# Side-chain swaps in a minibinder for an RCK C-terminal domain-containing protein

Target, from a Synergistaceae bacterium: MILRYARYPTGSGVLSIIEKIDAEMLEVAIPERSPAVGRTIMSLGLPKGILVALIVRRGEVFVPVGATVLQAGDKVIVFATSDLMPEAVEYLGVN

Starting binder, 63 residues in three helices: SIKEILKIITKKLSKAAKKSSPEARKALKKVKKLLKKVEKGDDDAFEDLFKAISKLFYILYNQ

Modelled complex:
Amino acid sequence: MILRYARYPTGSGVLSIIEKIDAEMLEVAIPERSPAVGRTIMSLGLPKGILVALIVRRGEVFVPVGATVLQAGDKVIVFATSDLMPEAVEYLGVN
Amino acid sequence: SIKEILKIITKKLSKAAKKSSPEARKALKKVKKLLKKVEKGDDDAFEDLFKAISKLFYILYNQ
Repeated sequence: MILRYARYPTGSGVLSIIEKIDAEMLEVAIPERSPAVGRTIMSLGLPKGILVALIVRRGEVFVPVGATVLQAGDKVIVFATSDLMPEAVEYLGVN
Repeated sequence: SIKEILKIITKKLSKAAKKSSPEARKALKKVKKLLKKVEKGDDDAFEDLFKAISKLFYILYNQ
């Protein structure tokens, strides 16, 4: 439990853990200095097992497509297996 | 709860998939079927649901 929380940067929050499939769902705020800002979801090259499932932007919630461009201040709902979640955080530049 | 979040995700995915390919719409049908199983308490369907959602996102990301 405690080691899991220590893996995630300040500003993120664990939304759910699905122990049967070893999966986690994490809410991540995209910082202004993230290298993901201004990139499309497709260009990030996310490995299989990492999903950007929802974006919360200016009070609206939507499902991204490959052409969707990430912006600073986006809250991103990430769905991934626990072993890949640290990598997902790295791809989104929230460390 | 995770079931409620998955319902929201599936609803939003349905909207996106209707504007996409027949492949995306077929994948969405599988997601909806599996979500119904999870909602009825079939916890073993979570793995299949996760895989089906992942496939649908992969299709949508390549649009």

The target site centred on hydrophobic strand residues, including Met25, Leu51, Ala53, Leu54 and Phe79. Loops contributed Lys20, Ile21 and Val63 through Ala67, and a helix added Ile41 and Met42. All structures and outcomes below were computed, and none was confirmed by experiment.

Each step changed the template, meaning the best binder so far. The first template could not be placed on the target with confidence.

## Step 1: Tyr61Met

Tyr61Met, in helix 3, was a predicted loss for binding. Neither version had a reliable placement, so no contacts could explain why the flexible thioether fared worse than the ring. Tyrosine stayed.

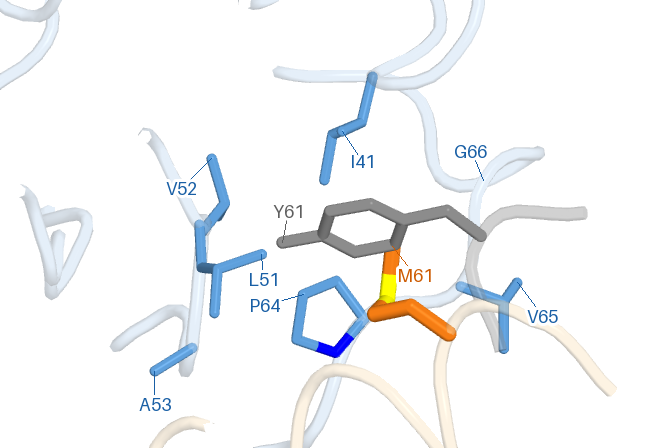
Tyr61Met near target Ile41, Val52 and Pro64, with the old side chain gray, the new one orange and target residues blue. Dashes in these pictures mark polar contacts in a single prediction; the description keeps to bonds found in a majority of the models.

## Step 2: Phe46Trp, Glu47Arg and Phe57Tyr

Relative to the template, Phe46Trp, Glu47Arg and Phe57Tyr together were predicted to bind far better, and all were carried forward. A defined interface appeared along helix 3. Trp46 lay against target Ile18 and Lys20, and Arg47 against target Ile21. Tyr57 met target Leu51, Ala53 and Val63 and hydrogen-bonded to the Ala53 backbone.

Tyrosine's hydroxyl may have fixed the helix in register, and removing glutamate may have helped the neighbouring tryptophan settle, but no swap could be credited alone.

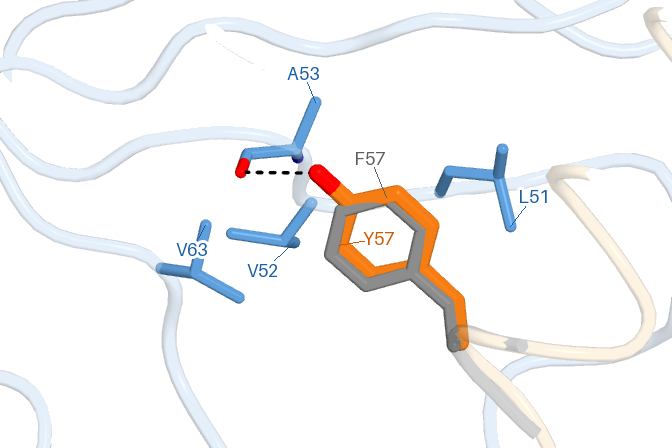
Phe57Tyr among target Leu51, Val52, Ala53 and Val63.

## Step 3: Phe50Tyr, Leu60Tyr and Tyr61Arg

With Phe50Tyr, Leu60Tyr and Tyr61Arg, the design ranked far below the template in predicted binding and lost its defined placement. Phe50 had nestled among target Ile21, Gly49, Phe79, Ala80 and Thr81. Leu60 had shared a backbone hydrogen bond with target Gly66, while Tyr61 had touched target Ile41 and Leu46 and bonded to the Val52 backbone. Burying a hydroxyl at 50 or losing the ring at 61 could have been costly, though the effects were not separated.

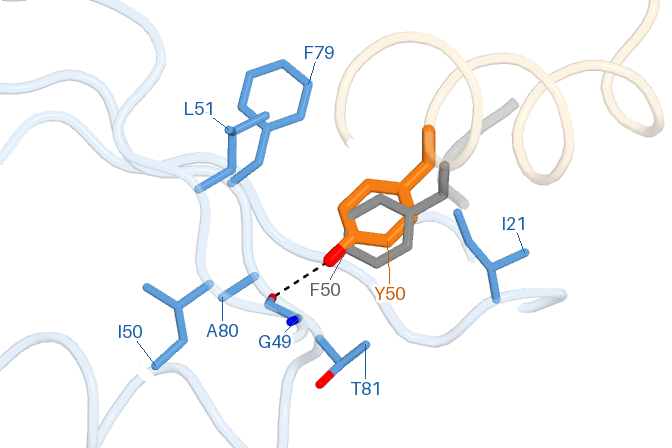
Phe50Tyr beside target Ile21, Gly49, Phe79 and Thr81.

## Step 4: Ile9Val

Ile9Val, in helix 1, was expected to compromise binding. Valine still reached target Leu54, but binder Leu6 lost contact with target Met25. The shorter side chain may have subtly changed how the helix rested on the strands.

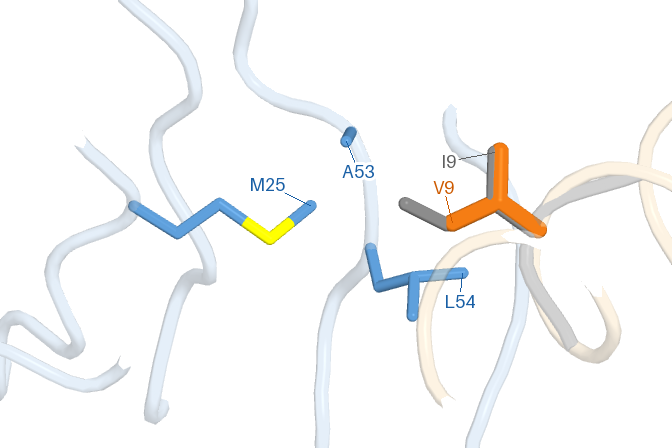
Ile9Val with target Met25, Ala53 and Leu54.

## Step 5: Lys12Glu

Lys12Glu was a modelled gain for binding and entered the template. Glutamate kept lysine's contacts with target Leu54, Val61 and Val63 and added Phe62, although a hydrogen bond to the Val61 backbone disappeared. Binder Ile5 and Ala16 picked up target Leu15 and Val63 respectively, while binder Phe50 let go of target Ala80. No new salt bridge appeared, so better seating of helix 1 seemed the likelier explanation.

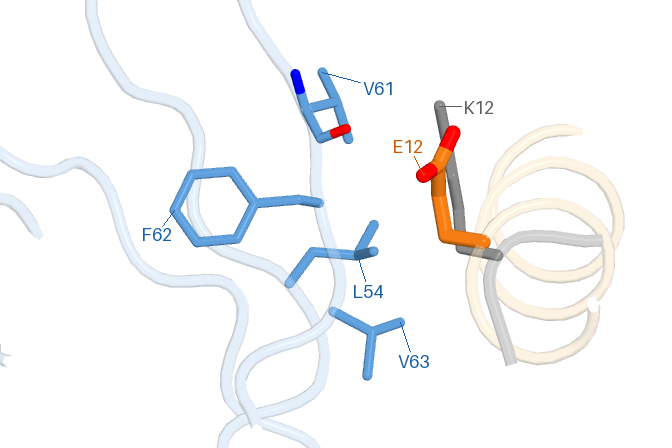
Lys12Glu next to target Leu54, Val61, Phe62 and Val63.

## Step 6: Leu13Phe, Asp43Gln and Gln63Leu

Compared with the template, Leu13Phe, Asp43Gln and Gln63Leu were predicted to bind far worse, leaving no dependable complex. Leu13 had rested on target Val63, whereas Asp43 had only grazed target Lys20, and binder Gln63 had brushed target Met42 and Val65. Crowding by the ring at 13 was a plausible but unisolated cause.

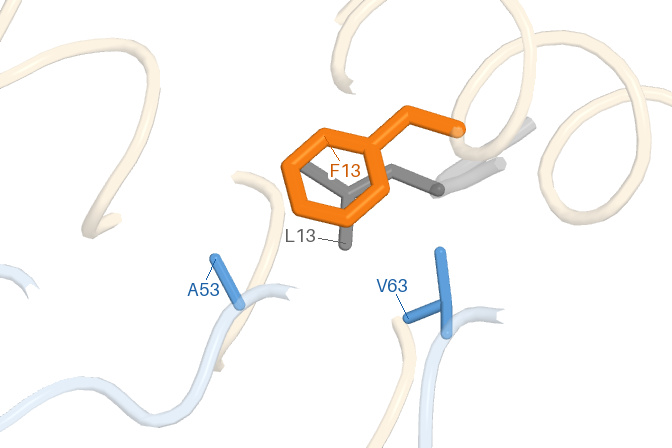
Leu13Phe near target Ala53 and Val63.

## Step 7: Tyr57Trp

With Tyr57Trp, predicted binding fell far below the template's, and the placement became uncertain. Tyrosine had combined hydrophobic contact with a hydrogen bond to the target's Ala53 backbone. The bulkier indole lacked the hydroxyl and probably could not reproduce that fit.

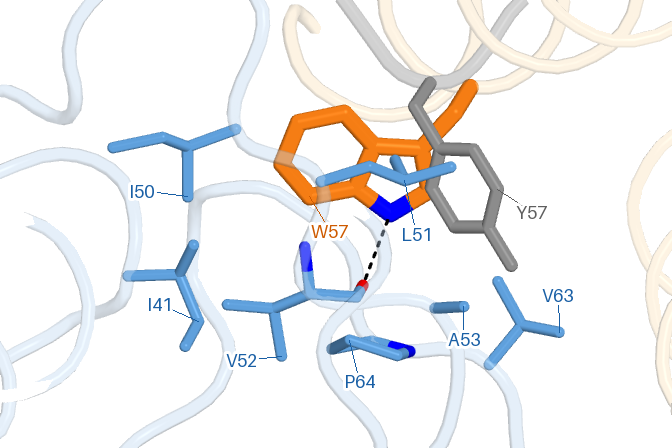
Tyr57Trp among target Leu51, Val52, Ala53 and Val63.

## Step 8: Ile9Lys

Ile9Lys was expected to compromise binding severely. Isoleucine had covered target Met25, Ala53 and Leu54, and the variant could not be reliably positioned. Lysine presumably brought a charge onto a patch that offered it no partner.

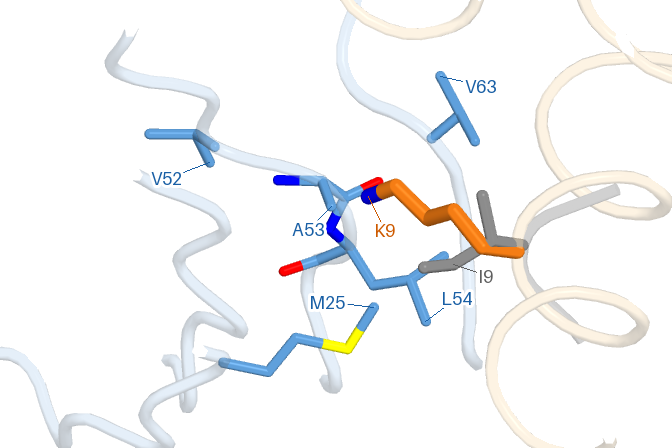
Ile9Lys, overlaid on the earlier design's pose, near target Met25, Ala53 and Leu54.

## Step 9: Ile5Val, Ala16Val and Asp43Val

Ile5Val, Ala16Val and Asp43Val were a computed loss for binding. Val5 kept target Met25 but no longer reached Leu15, while positions 16 and 43 retained their partners. Binder Arg47 gained a hydrogen bond to the target's Lys20 backbone, but binder Ile9, Glu12 and Trp46 each shed a contact. Thinner packing may have outweighed the new bond.

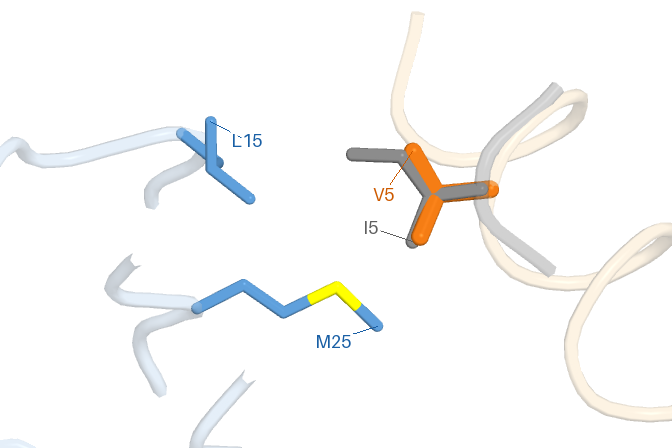
Ile5Val with target Leu15 and Met25.

## Step 10: Ile53Leu

Relative to the template, Ile53Leu was predicted to bind better, and it was kept. Isoleucine had only skimmed target Leu51 and Phe79, whereas leucine settled against Phe79. Binder Phe50 traded target Thr81 for Ala80, and binder Ile9 and Ser54 eased off target Met25 and Leu51 respectively. Branching farther from the backbone probably suited both the helix and the reach to the target's ring.

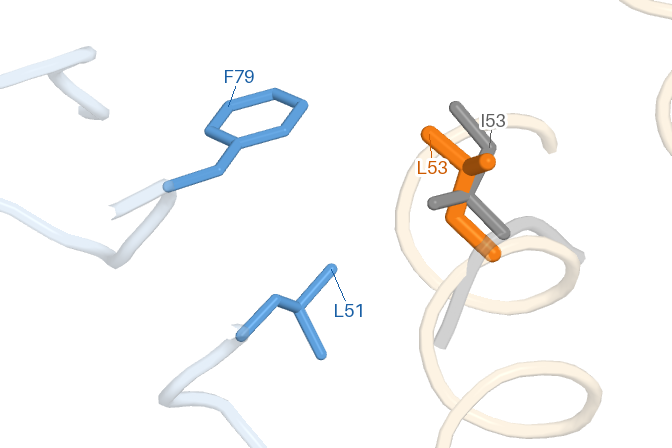
Ile53Leu beside target Leu51 and Phe79.

## Step 11: Tyr58Trp

With Tyr58Trp, the design ranked alongside the template in predicted binding, and tyrosine stayed. Contact with target Lys48 gave way to a glancing touch on Leu46, suggesting that this position accepted either ring.

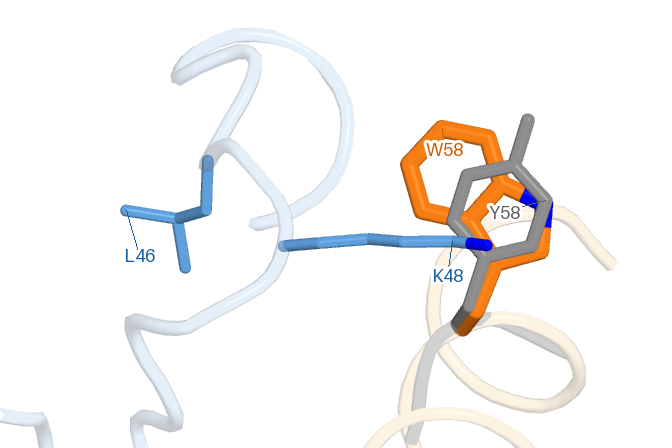
Tyr58Trp near target Leu46 and Lys48.

## Step 12: Lys26Arg, Asp48Pro and Tyr61Asn

Lys26Arg, Asp48Pro and Tyr61Asn were expected to leave binding about the same and were not adopted. Binder positions 26 and 48 made no lasting target contact before or after. Asn61 kept target Ile41, exchanged Leu46 for Met42, and bonded to the backbone of Pro64 instead of Val52. Binder Asp43 and Tyr58 gained target Lys20 and Met42 respectively. These new interactions may have offset the missing ring.

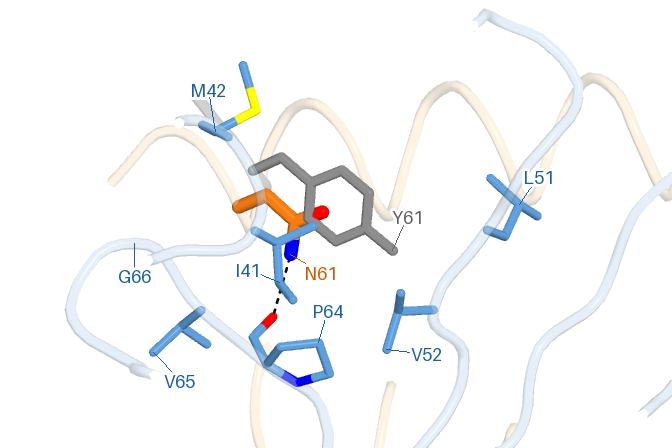
Tyr61Asn among target Ile41, Met42, Val52 and Pro64.

## Step 13: Leu53Pro, Tyr58Arg and Tyr61Arg

Leu53Pro, Tyr58Arg and Tyr61Arg were a large predicted loss for binding, with no trustworthy placement. The old residues had engaged target Phe79, Lys48, Ile41, Leu46 and Val52. Proline could have distorted helix 3 in mid-interface, and the arginines could have been repelled by target Lys48, but their shares of the loss remained unknown.

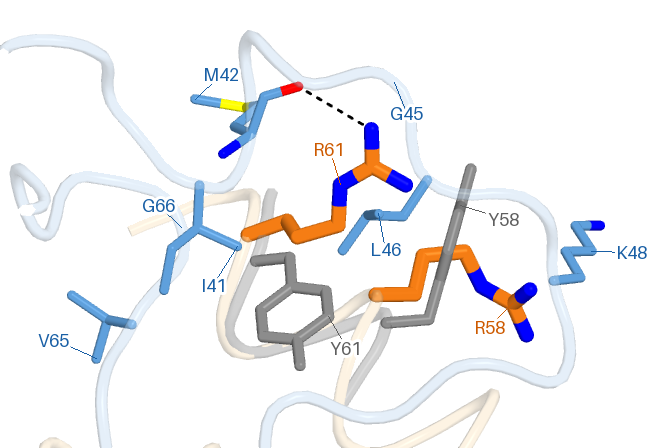
Tyr61Arg and Tyr58Arg near target Ile41, Met42, Leu46 and Lys48.

## Step 14: Leu13Thr, Arg47Tyr and Leu53Phe

Against the template, Leu13Thr, Arg47Tyr and Leu53Phe were predicted to bind worse. Thr13 and Tyr47 preserved contact with target Val63 and Ile21 respectively, but Phe53 only brushed target Leu51 and Phe79. That looser fit echoed isoleucine's and may have contributed, as may threonine's weaker preference for helices.

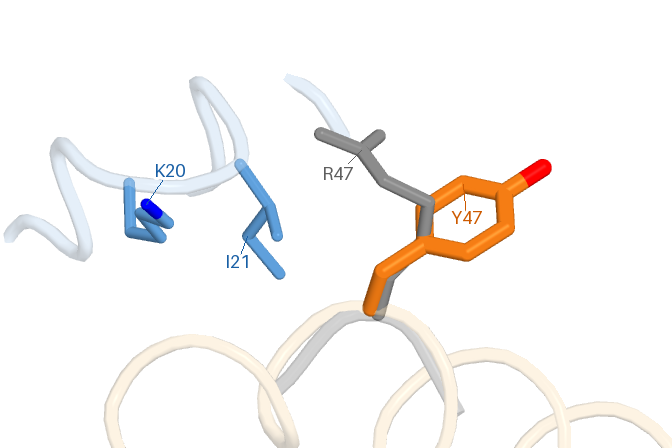
Arg47Tyr with target Lys20 and Ile21.

## Step 15: Ile5Thr

With Ile5Thr, modelled binding was about level with the template's, and isoleucine stayed. Threonine held target Met25 but lost Leu15, while binder Phe50 regained target Thr81. The Leu15 contact thus looked dispensable, and its loss alone was unlikely to explain step 9.

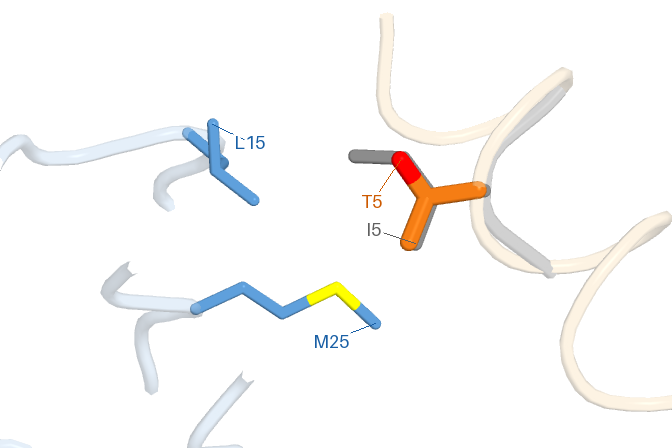
Ile5Thr beside target Leu15 and Met25.

## Step 16: Ser54Ala

Ser54Ala was expected to weaken binding greatly, so serine remained. Both side chains made only marginal contact with target Leu51. Elsewhere, binder Leu6 and Tyr61 lost target Met25 and Leu46 respectively, and binder Asp43 gained target Lys20. The contacts did not explain so large a penalty for removing one hydroxyl.

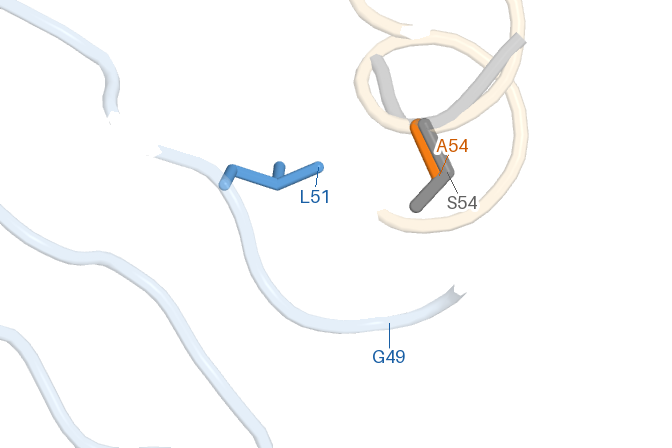
Ser54Ala near target Gly49 and Leu51.

## The final design

The best design came from step 10 and carried Lys12Glu, Phe46Trp, Glu47Arg, Ile53Leu and Phe57Tyr. It ranked far above the start and had a confidently predicted interface.

Final binder: SIKEILKIITKELSKAAKKSSPEARKALKKVKKLLKKVEKGDDDAWRDLFKALSKLYYILYNQ

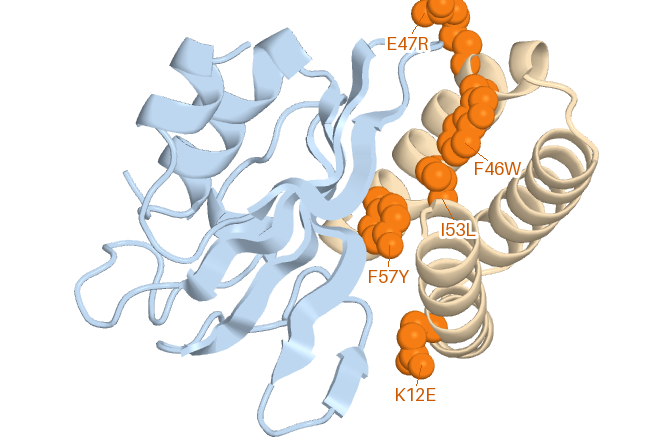
The final complex, with the target pale blue, the binder pale orange and the side chains changed from the start as orange spheres.

## What the target wanted from a binder

The predictions favored two helices covering the hydrophobic strands. On helix 3, the best arrangement put Trp46 and Arg47 against target Ile21, Phe50 and Leu53 against target Phe79, and Tyr57 on target Leu51 with a bond to the Ala53 backbone. Binder Asp44 formed a salt bridge with target Lys20, and binder Leu60 and Tyr61 bonded to the target backbone. Single swaps supported leucine at 53, serine at 54 and tyrosine at 57, while the evidence for 46, 47 and 50 came only from combined swaps.

On helix 1, the predictions favored hydrophobic Ile2 and Leu6 at target Met25, a full-sized isoleucine at 9 on target Leu54, and Glu12 and Leu13 at target Val63. Binder position 5 tolerated threonine, 58 tolerated tryptophan, and 61 accepted a hydrogen-bonding asparagine within a combined swap.

The predictions argued against shortening or charging residue 9, enlarging Tyr57 to tryptophan, or removing the hydroxyl of Ser54. Tyrosine at 50, phenylalanine at 13, proline at 53 and arginine at 61 also warranted caution, although each appeared only alongside other changes.